# Mutating a minibinder against cobalt-precorrin 5A hydrolase

The target is cobalt-precorrin 5A hydrolase from Nitrososphaerota, possibly just one domain of it.

Target sequence: MSKSDCKGFLIISDKTIPYPQILERSVIYRPKTLVVGVGLHWDTSKDTIKEGLEFCLSKYSLSPKSVARFSSIKKEAQVAGLREIAEEMQVSVDYYEKQDLAGIAIPNPSDVVKNFEGTPSVSEASAIKSSGGTLVVEKQKFPPNLTIAIARISK

Starting binder: MKLSELIELLKKFSGDELDIETYKVGGKEVAIIRIGKPVFLDEISIETLKEAFSKGANVVIKDVSVTLSEDFVKRVLEVFNEVFNQ

Predicted complex (target, then binder):
Amino acid sequence: MSKSDCKGFLIISDKTIPYPQILERSVIYRPKTLVVGVGLHWDTSKDTIKEGLEFCLSKYSLSPKSVARFSSIKKEAQVAGLREIAEEMQVSVDYYEKQDLAGIAIPNPSDVVKNFEGTPSVSEASAIKSSGGTLVVEKQKFPPNLTIAIARISK
Amino acid sequence: MKLSELIELLKKFSGDELDIETYKVGGKEVAIIRIGKPVFLDEISIETLKEAFSKGANVVIKDVSVTLSEDFVKRVLEVFNEVFNQ
Repeated sequence: MSKSDCKGFLIISDKTIPYPQILERSVIYRPKTLVVGVGLHWDTSKDTIKEGLEFCLSKYSLSPKSVARFSSIKKEAQVAGLREIAEEMQVSVDYYEKQDLAGIAIPNPSDVVKNFEGTPSVSEASAIKSSGGTLVVEKQKFPPNLTIAIARISK
Repeated sequence: MKLSELIELLKKFSGDELDIETYKVGGKEVAIIRIGKPVFLDEISIETLKEAFSKGANVVIKDVSVTLSEDFVKRVLEVFNEVFNQ
């Protein structure tokens, strides 16, 4: 065992380690690892998305500074709330066609209901598709008009 | 803080087993602790490494969110040596 005390830290993580005794002596790097997949209604507001995202990030100890982008299904008209939160966070949105999402293996396929345009688990499928990786937050429901899933980018 | 105390705190946070590697550079030690499973990510800047080591960091804590390669570890050890043993 080293005789040296742990004197200071470099933290390289998308996670929010909660300990002040570590944080006060830390330099923190936040890699952009997270794709936030959303299932939306036409009228889902920015504030609804922001509140849902903050809940998911807090619950799973993830840093908002590590959000790389949003993902969702392409609609005939853009949902203003999604564009607005993406602009506020200075990230892009990946939009997918239904056929791009249809073949994606997801943990909650039965939860994709017609009130989200009948597409299987838009939040989960689009997050997996955009990230090329795996879910770290499985679908969270925020009735009546929002679902969120989060995937970590691979490669 | 002692390494054993740090390990206990990190286990409470992650619930995962820790992967601890200790390196010796010029008679000083630096620890790299992984608290999750590996994924590939962008590289961290040399400036960030220099900032951390200049502030006295001797522990790198990372979770599954960081790409590690032989070049990353080599770069960490080179910068640590430059700051602490030069």

All structures and binding outcomes here are computed predictions, not laboratory measurements.

## Step 1

Binder leucine 10 goes to isoleucine and serine 65 to proline. Leu10, in helix 1, grazes target Ile17 and Ile22, while loop residue Ser65 has no steady partner. Predicted affinity falls, so the starting design remains the current lead. The binder shifts, with Ile10 meeting target Tyr19 and Pro65 meeting Arg152. Either mutation could be responsible.

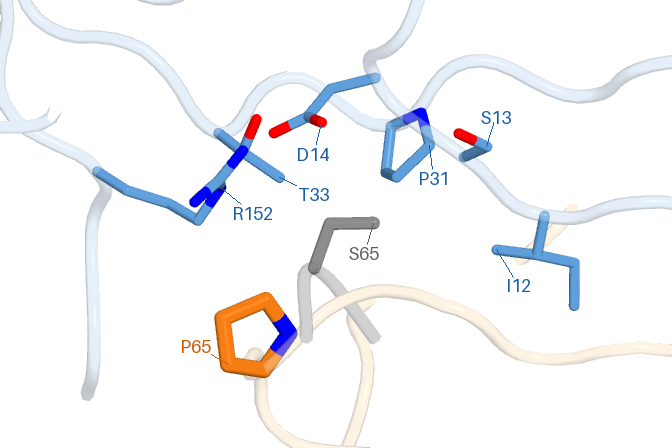
Serine 65 to proline (old side chain gray, new orange) near target Asp14 and Arg152 (blue). Each close-up shows one of several predicted models, with close polar atoms joined by dashes; the text goes by what most predictions agree on, which may be fewer bonds.

## Step 2

The mutation is leucine 41 to phenylalanine, at a binder loop position touching target Pro31 and Thr33. This variant is predicted to bind more tightly and becomes the current lead. The ring keeps only the Pro31 contact. Aromatic rings often pair well with proline, but the contacts alone don't explain the gain.

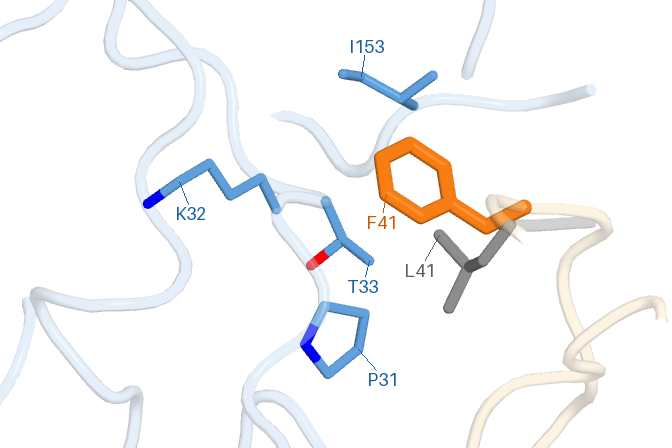
Leucine 41 to phenylalanine beside target Pro31 and Thr33.

## Step 3

Binder phenylalanine 13 changes to tyrosine in helix 1, where it lies against target Lys15 through Tyr19 and Ser61. Predicted affinity falls sharply, and Phe13 stays. Tyrosine retains only Tyr19 as a partner, suggesting that the site cannot accommodate the extra hydroxyl.

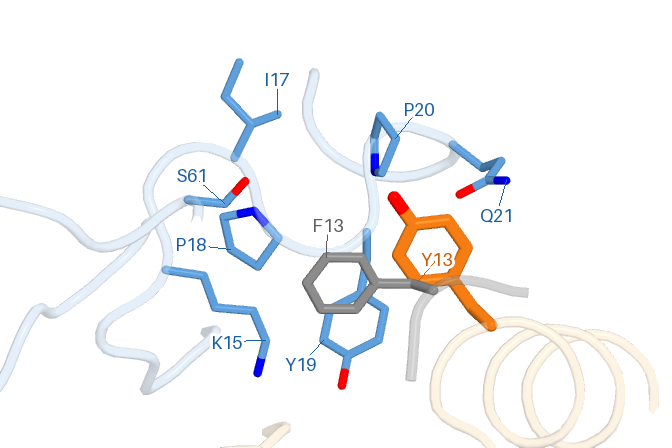
Phenylalanine 13 to tyrosine among target Ile17, Pro18 and Tyr19.

## Step 4

Next is phenylalanine 40 to proline, replacing a binder loop residue that rests on target Lys155. It scores below the current lead. Proline still touches Lys155 and adds target Ile153, so lost contacts don't account for the drop.

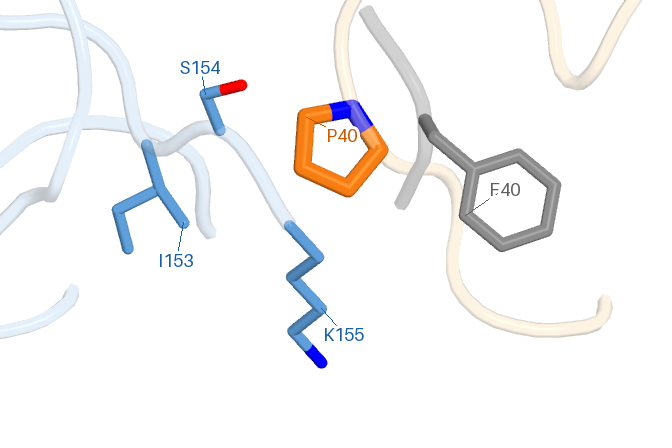
Phenylalanine 40 to proline near target Ile153 and Lys155.

## Step 5

Two binder loop mutations come together: aspartate 42 to valine and serine 65 to proline. Asp42 brushes target Tyr29, and Ser65 has no lasting contact. The pair scores far below the current lead. No reliable bound arrangement emerges, leaving no contacts to interpret.

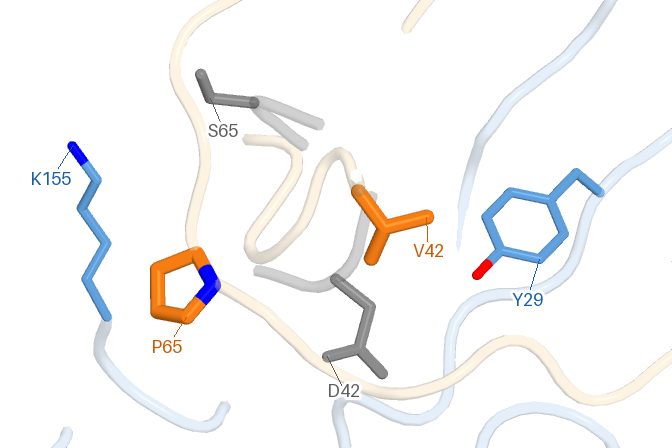
Aspartate 42 to valine and serine 65 to proline, with target Tyr29 and Lys155.

## Step 6

In binder helix 2, alanine 52 goes to leucine. Its methyl group sits against target Leu10 and Val27. The variant is predicted to bind far more weakly and is dropped. Its placement on the target is uncertain, plausibly because leucine is too large for the space.

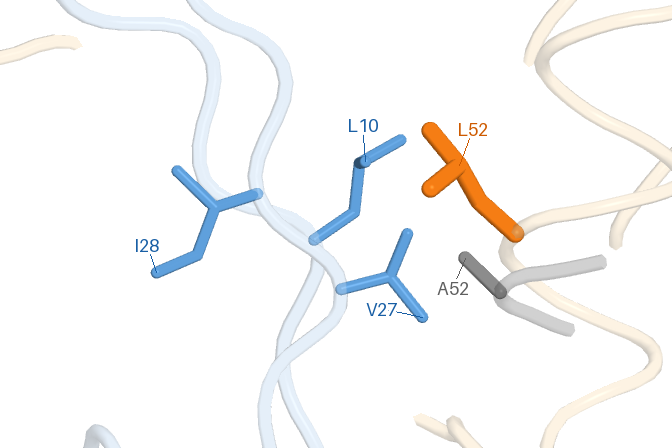
Alanine 52 to leucine, overlaid on the earlier pose, near target Leu10 and Val27.

## Step 7

Binder methionine 1 changes to valine. This terminal residue touches target Gln21 and shares a backbone hydrogen bond with Cys6. The mutation is predicted to destabilize the complex greatly, so methionine stays. The hydrogen bond survives but the Gln21 contact disappears, perhaps because valine lacks the reach.

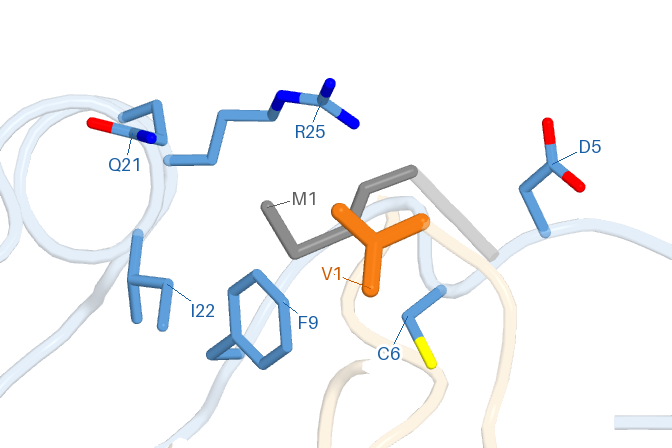
Methionine 1 to valine near target Cys6 and Gln21.

## Step 8

Alanine 57 to serine alters a binder loop residue lying on target Gly8 and Phe9. Predicted affinity falls steeply, and alanine is retained. Serine keeps both contacts and even hydrogen-bonds to the Phe9 backbone. Stripping water from its hydroxyl may cost more than that bond repays.

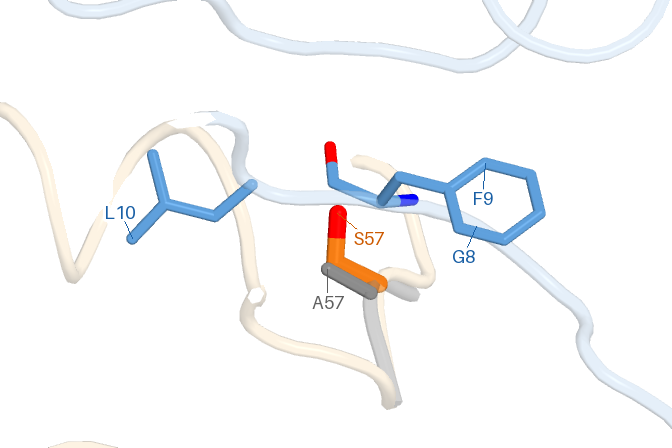
Alanine 57 to serine against target Gly8 and Phe9.

## Step 9

Binder phenylalanine 41 goes to glycine and lysine 62 to valine. Phe41 rests on target Pro31, while Lys62, in strand 3, only skims Ile12. The pair is predicted to strengthen binding, and both carry forward. Val62 now packs against target Ile12, Gly41 hardly reaches Thr33, and binder Asp63 gains a salt bridge to target Arg152. Valine suits both a strand and a nonpolar neighbor, though its contribution isn't isolated.

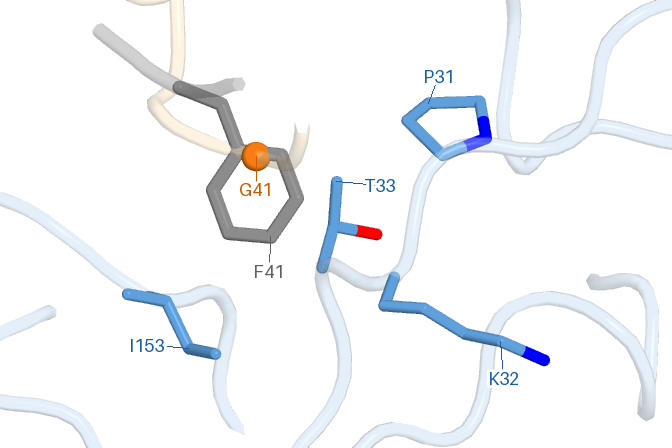
Phenylalanine 41 to glycine beside target Pro31 and Thr33.

## Step 10

This step combines valine 39 to lysine, phenylalanine 40 to proline and threonine 48 to isoleucine. In the binder loop, Val39 touches target Arg152 and Phe40 touches Ser154 and Lys155. Thr48, in helix 2, grazes target Leu10, Val27 and Tyr29.

Predicted affinity rises, making this the current lead. Ile48 settles against target Leu10 and Tyr29, while both loop residues lose steady contact. Elsewhere, binder Ser65 hydrogen-bonds to the backbone of target Asp14. Better nonpolar packing is a plausible cause, but the three effects can't be separated.

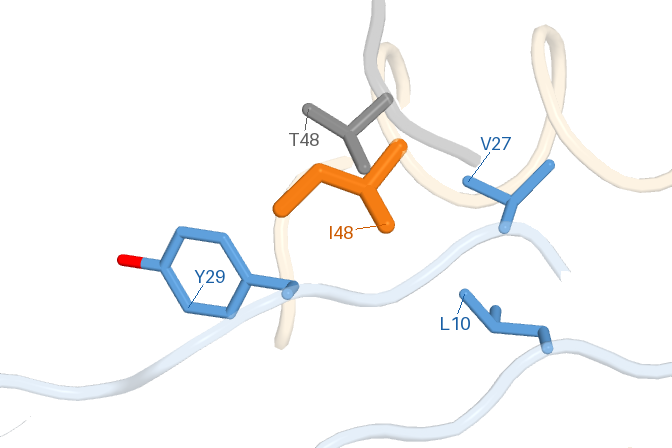
Threonine 48 to isoleucine facing target Leu10, Val27 and Tyr29.

## Step 11

Binder valine 59 changes to isoleucine and serine 65 to alanine. Val59, in strand 3, touches target Cys6 and Phe9 and pairs with the Gly8 and Leu10 backbone. Ser65 contacts target Asp14 and Arg152. The variant scores below the current lead. Ile59 keeps valine's partners, but Ala65 loses Asp14, so the missing hydrogen bond may matter.

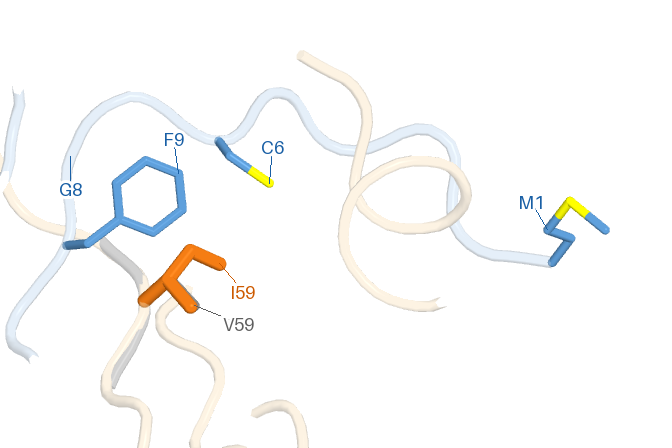
Valine 59 to isoleucine near target Cys6 and Phe9.

## Step 12

Here the binder mutations are leucine 6 to alanine and alanine 57 to glutamate. Leu6, in helix 1, contacts target Cys6, Phe9 and Ile22, and Ala57 lies on Gly8 and Phe9. Together they are predicted to weaken binding greatly, and neither is kept. Ala6 reaches only Phe9, while Glu57 trades its partners for a salt bridge with target Lys7. The lost packing probably outweighs the charge pair.

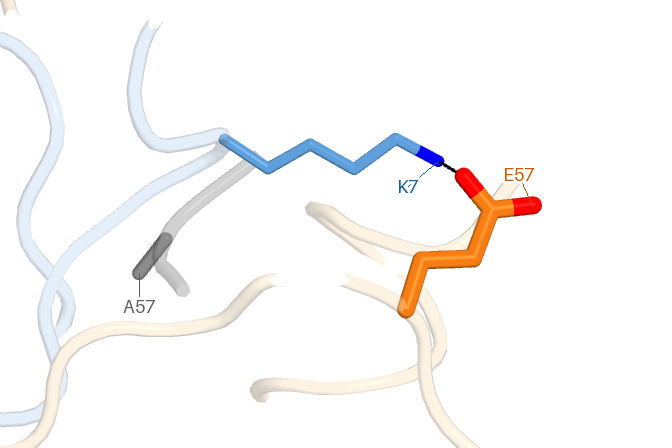
Alanine 57 to glutamate near target Lys7, with the old binder overlaid on the new pose.

## Step 13

Binder leucine 3 goes to isoleucine and lysine 39 to glutamate. Leu3, in helix 1, touches target Met1 and Cys6, whereas Lys39 has no regular partner. The result scores far below the current lead. Contacts at both positions are unchanged and offer no explanation, although binder Ile48 loses target Leu10.

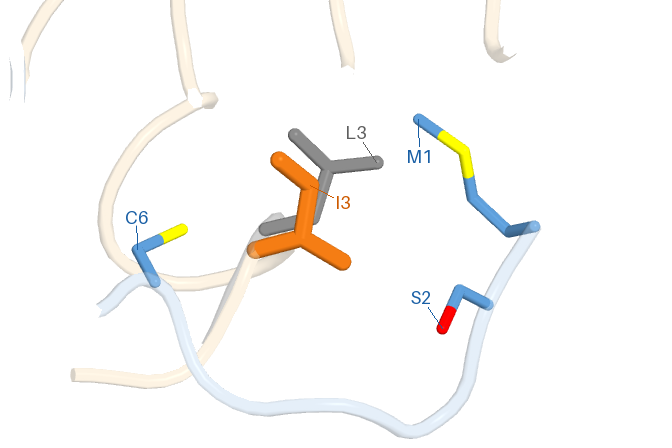
Leucine 3 to isoleucine beside target Met1 and Cys6.

## Step 14

Lysine 39 to arginine accompanies valine 59 to alanine. Binder Lys39 is unengaged, and Val59 rests on target Cys6 and Phe9. Predicted affinity falls, so both mutations are discarded. Ala59 keeps the same partners with less bulk, and Arg39 approaches target Arg152. Looser packing or charge repulsion could contribute.

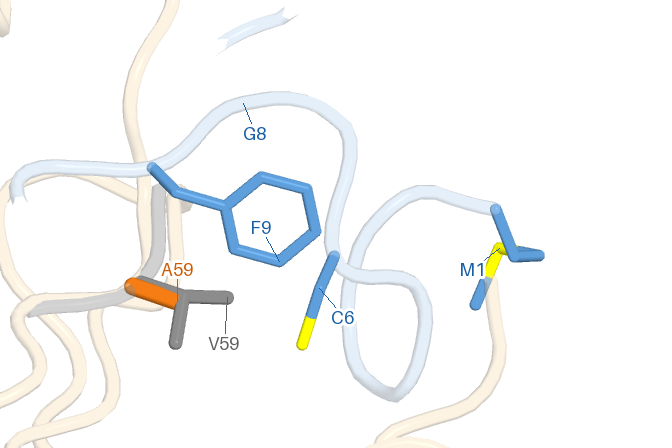
Valine 59 to alanine near target Cys6 and Phe9.

## Step 15

The binder takes threonine 22 to leucine, alanine 52 to isoleucine and valine 66 to isoleucine. Thr22, in strand 1, touches target Met1, Ala52 meets target Leu10 and Val27, and loop residue Val66 contacts target Ile12. This variant is predicted to bind much more weakly. Leu22 keeps its partner and Ile66 adds target Pro31, but Ile52 loses Val27. Crowding at position 52 would fit step 6, though the other mutations may contribute.

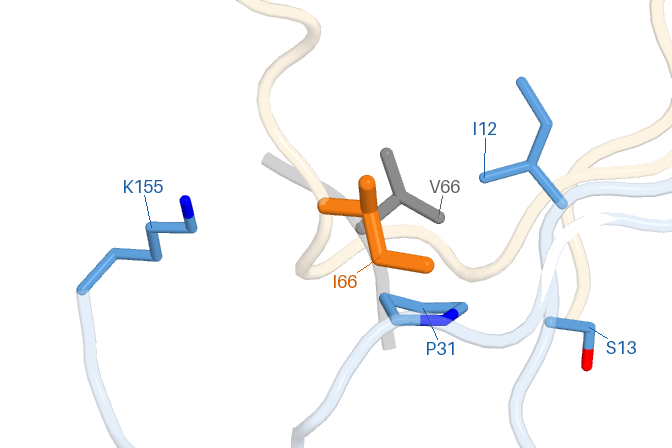
Valine 66 to isoleucine near target Ile12 and Pro31.

## What this target wants

The best design comes from step 10 and scores far above the start, carrying Lys39, Pro40, Gly41, Ile48 and Val62.

Final binder: MKLSELIELLKKFSGDELDIETYKVGGKEVAIIRIGKPKPGDEISIEILKEAFSKGANVVIVDVSVTLSEDFVKRVLEVFNEVFNQ

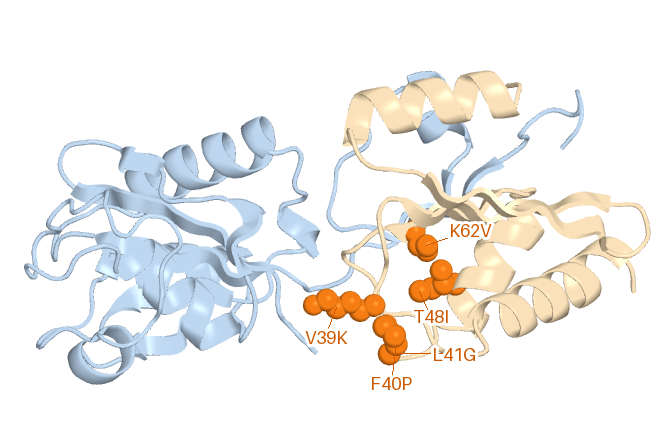
The final complex, with the target pale blue, the binder pale orange and side chains that differ from the start as orange spheres.

The predictions favor a binder whose Asn58, Val59 and Ile61 pair with the backbone of target Gly8, Leu10 and Ile12, flanked by nonpolar packing. On one side, binder Met1 and Leu6 cover target Phe9 and Ile22, while Phe13 fits against the target loop from Lys15 to Tyr19. On the other, branched Ile48 and Val62 meet target Leu10, Tyr29 and Ile12, although each arrives alongside other mutations.

They also favor small alanines at binder positions 52 and 57 and, more tentatively, serine at 65. They disfavor bulk at 52, polar groups at 57, tyrosine at 13 and valine at 1. Direct contact from binder positions 39 to 41 appears dispensable, and a new hydrogen bond or salt bridge does not by itself raise predicted affinity.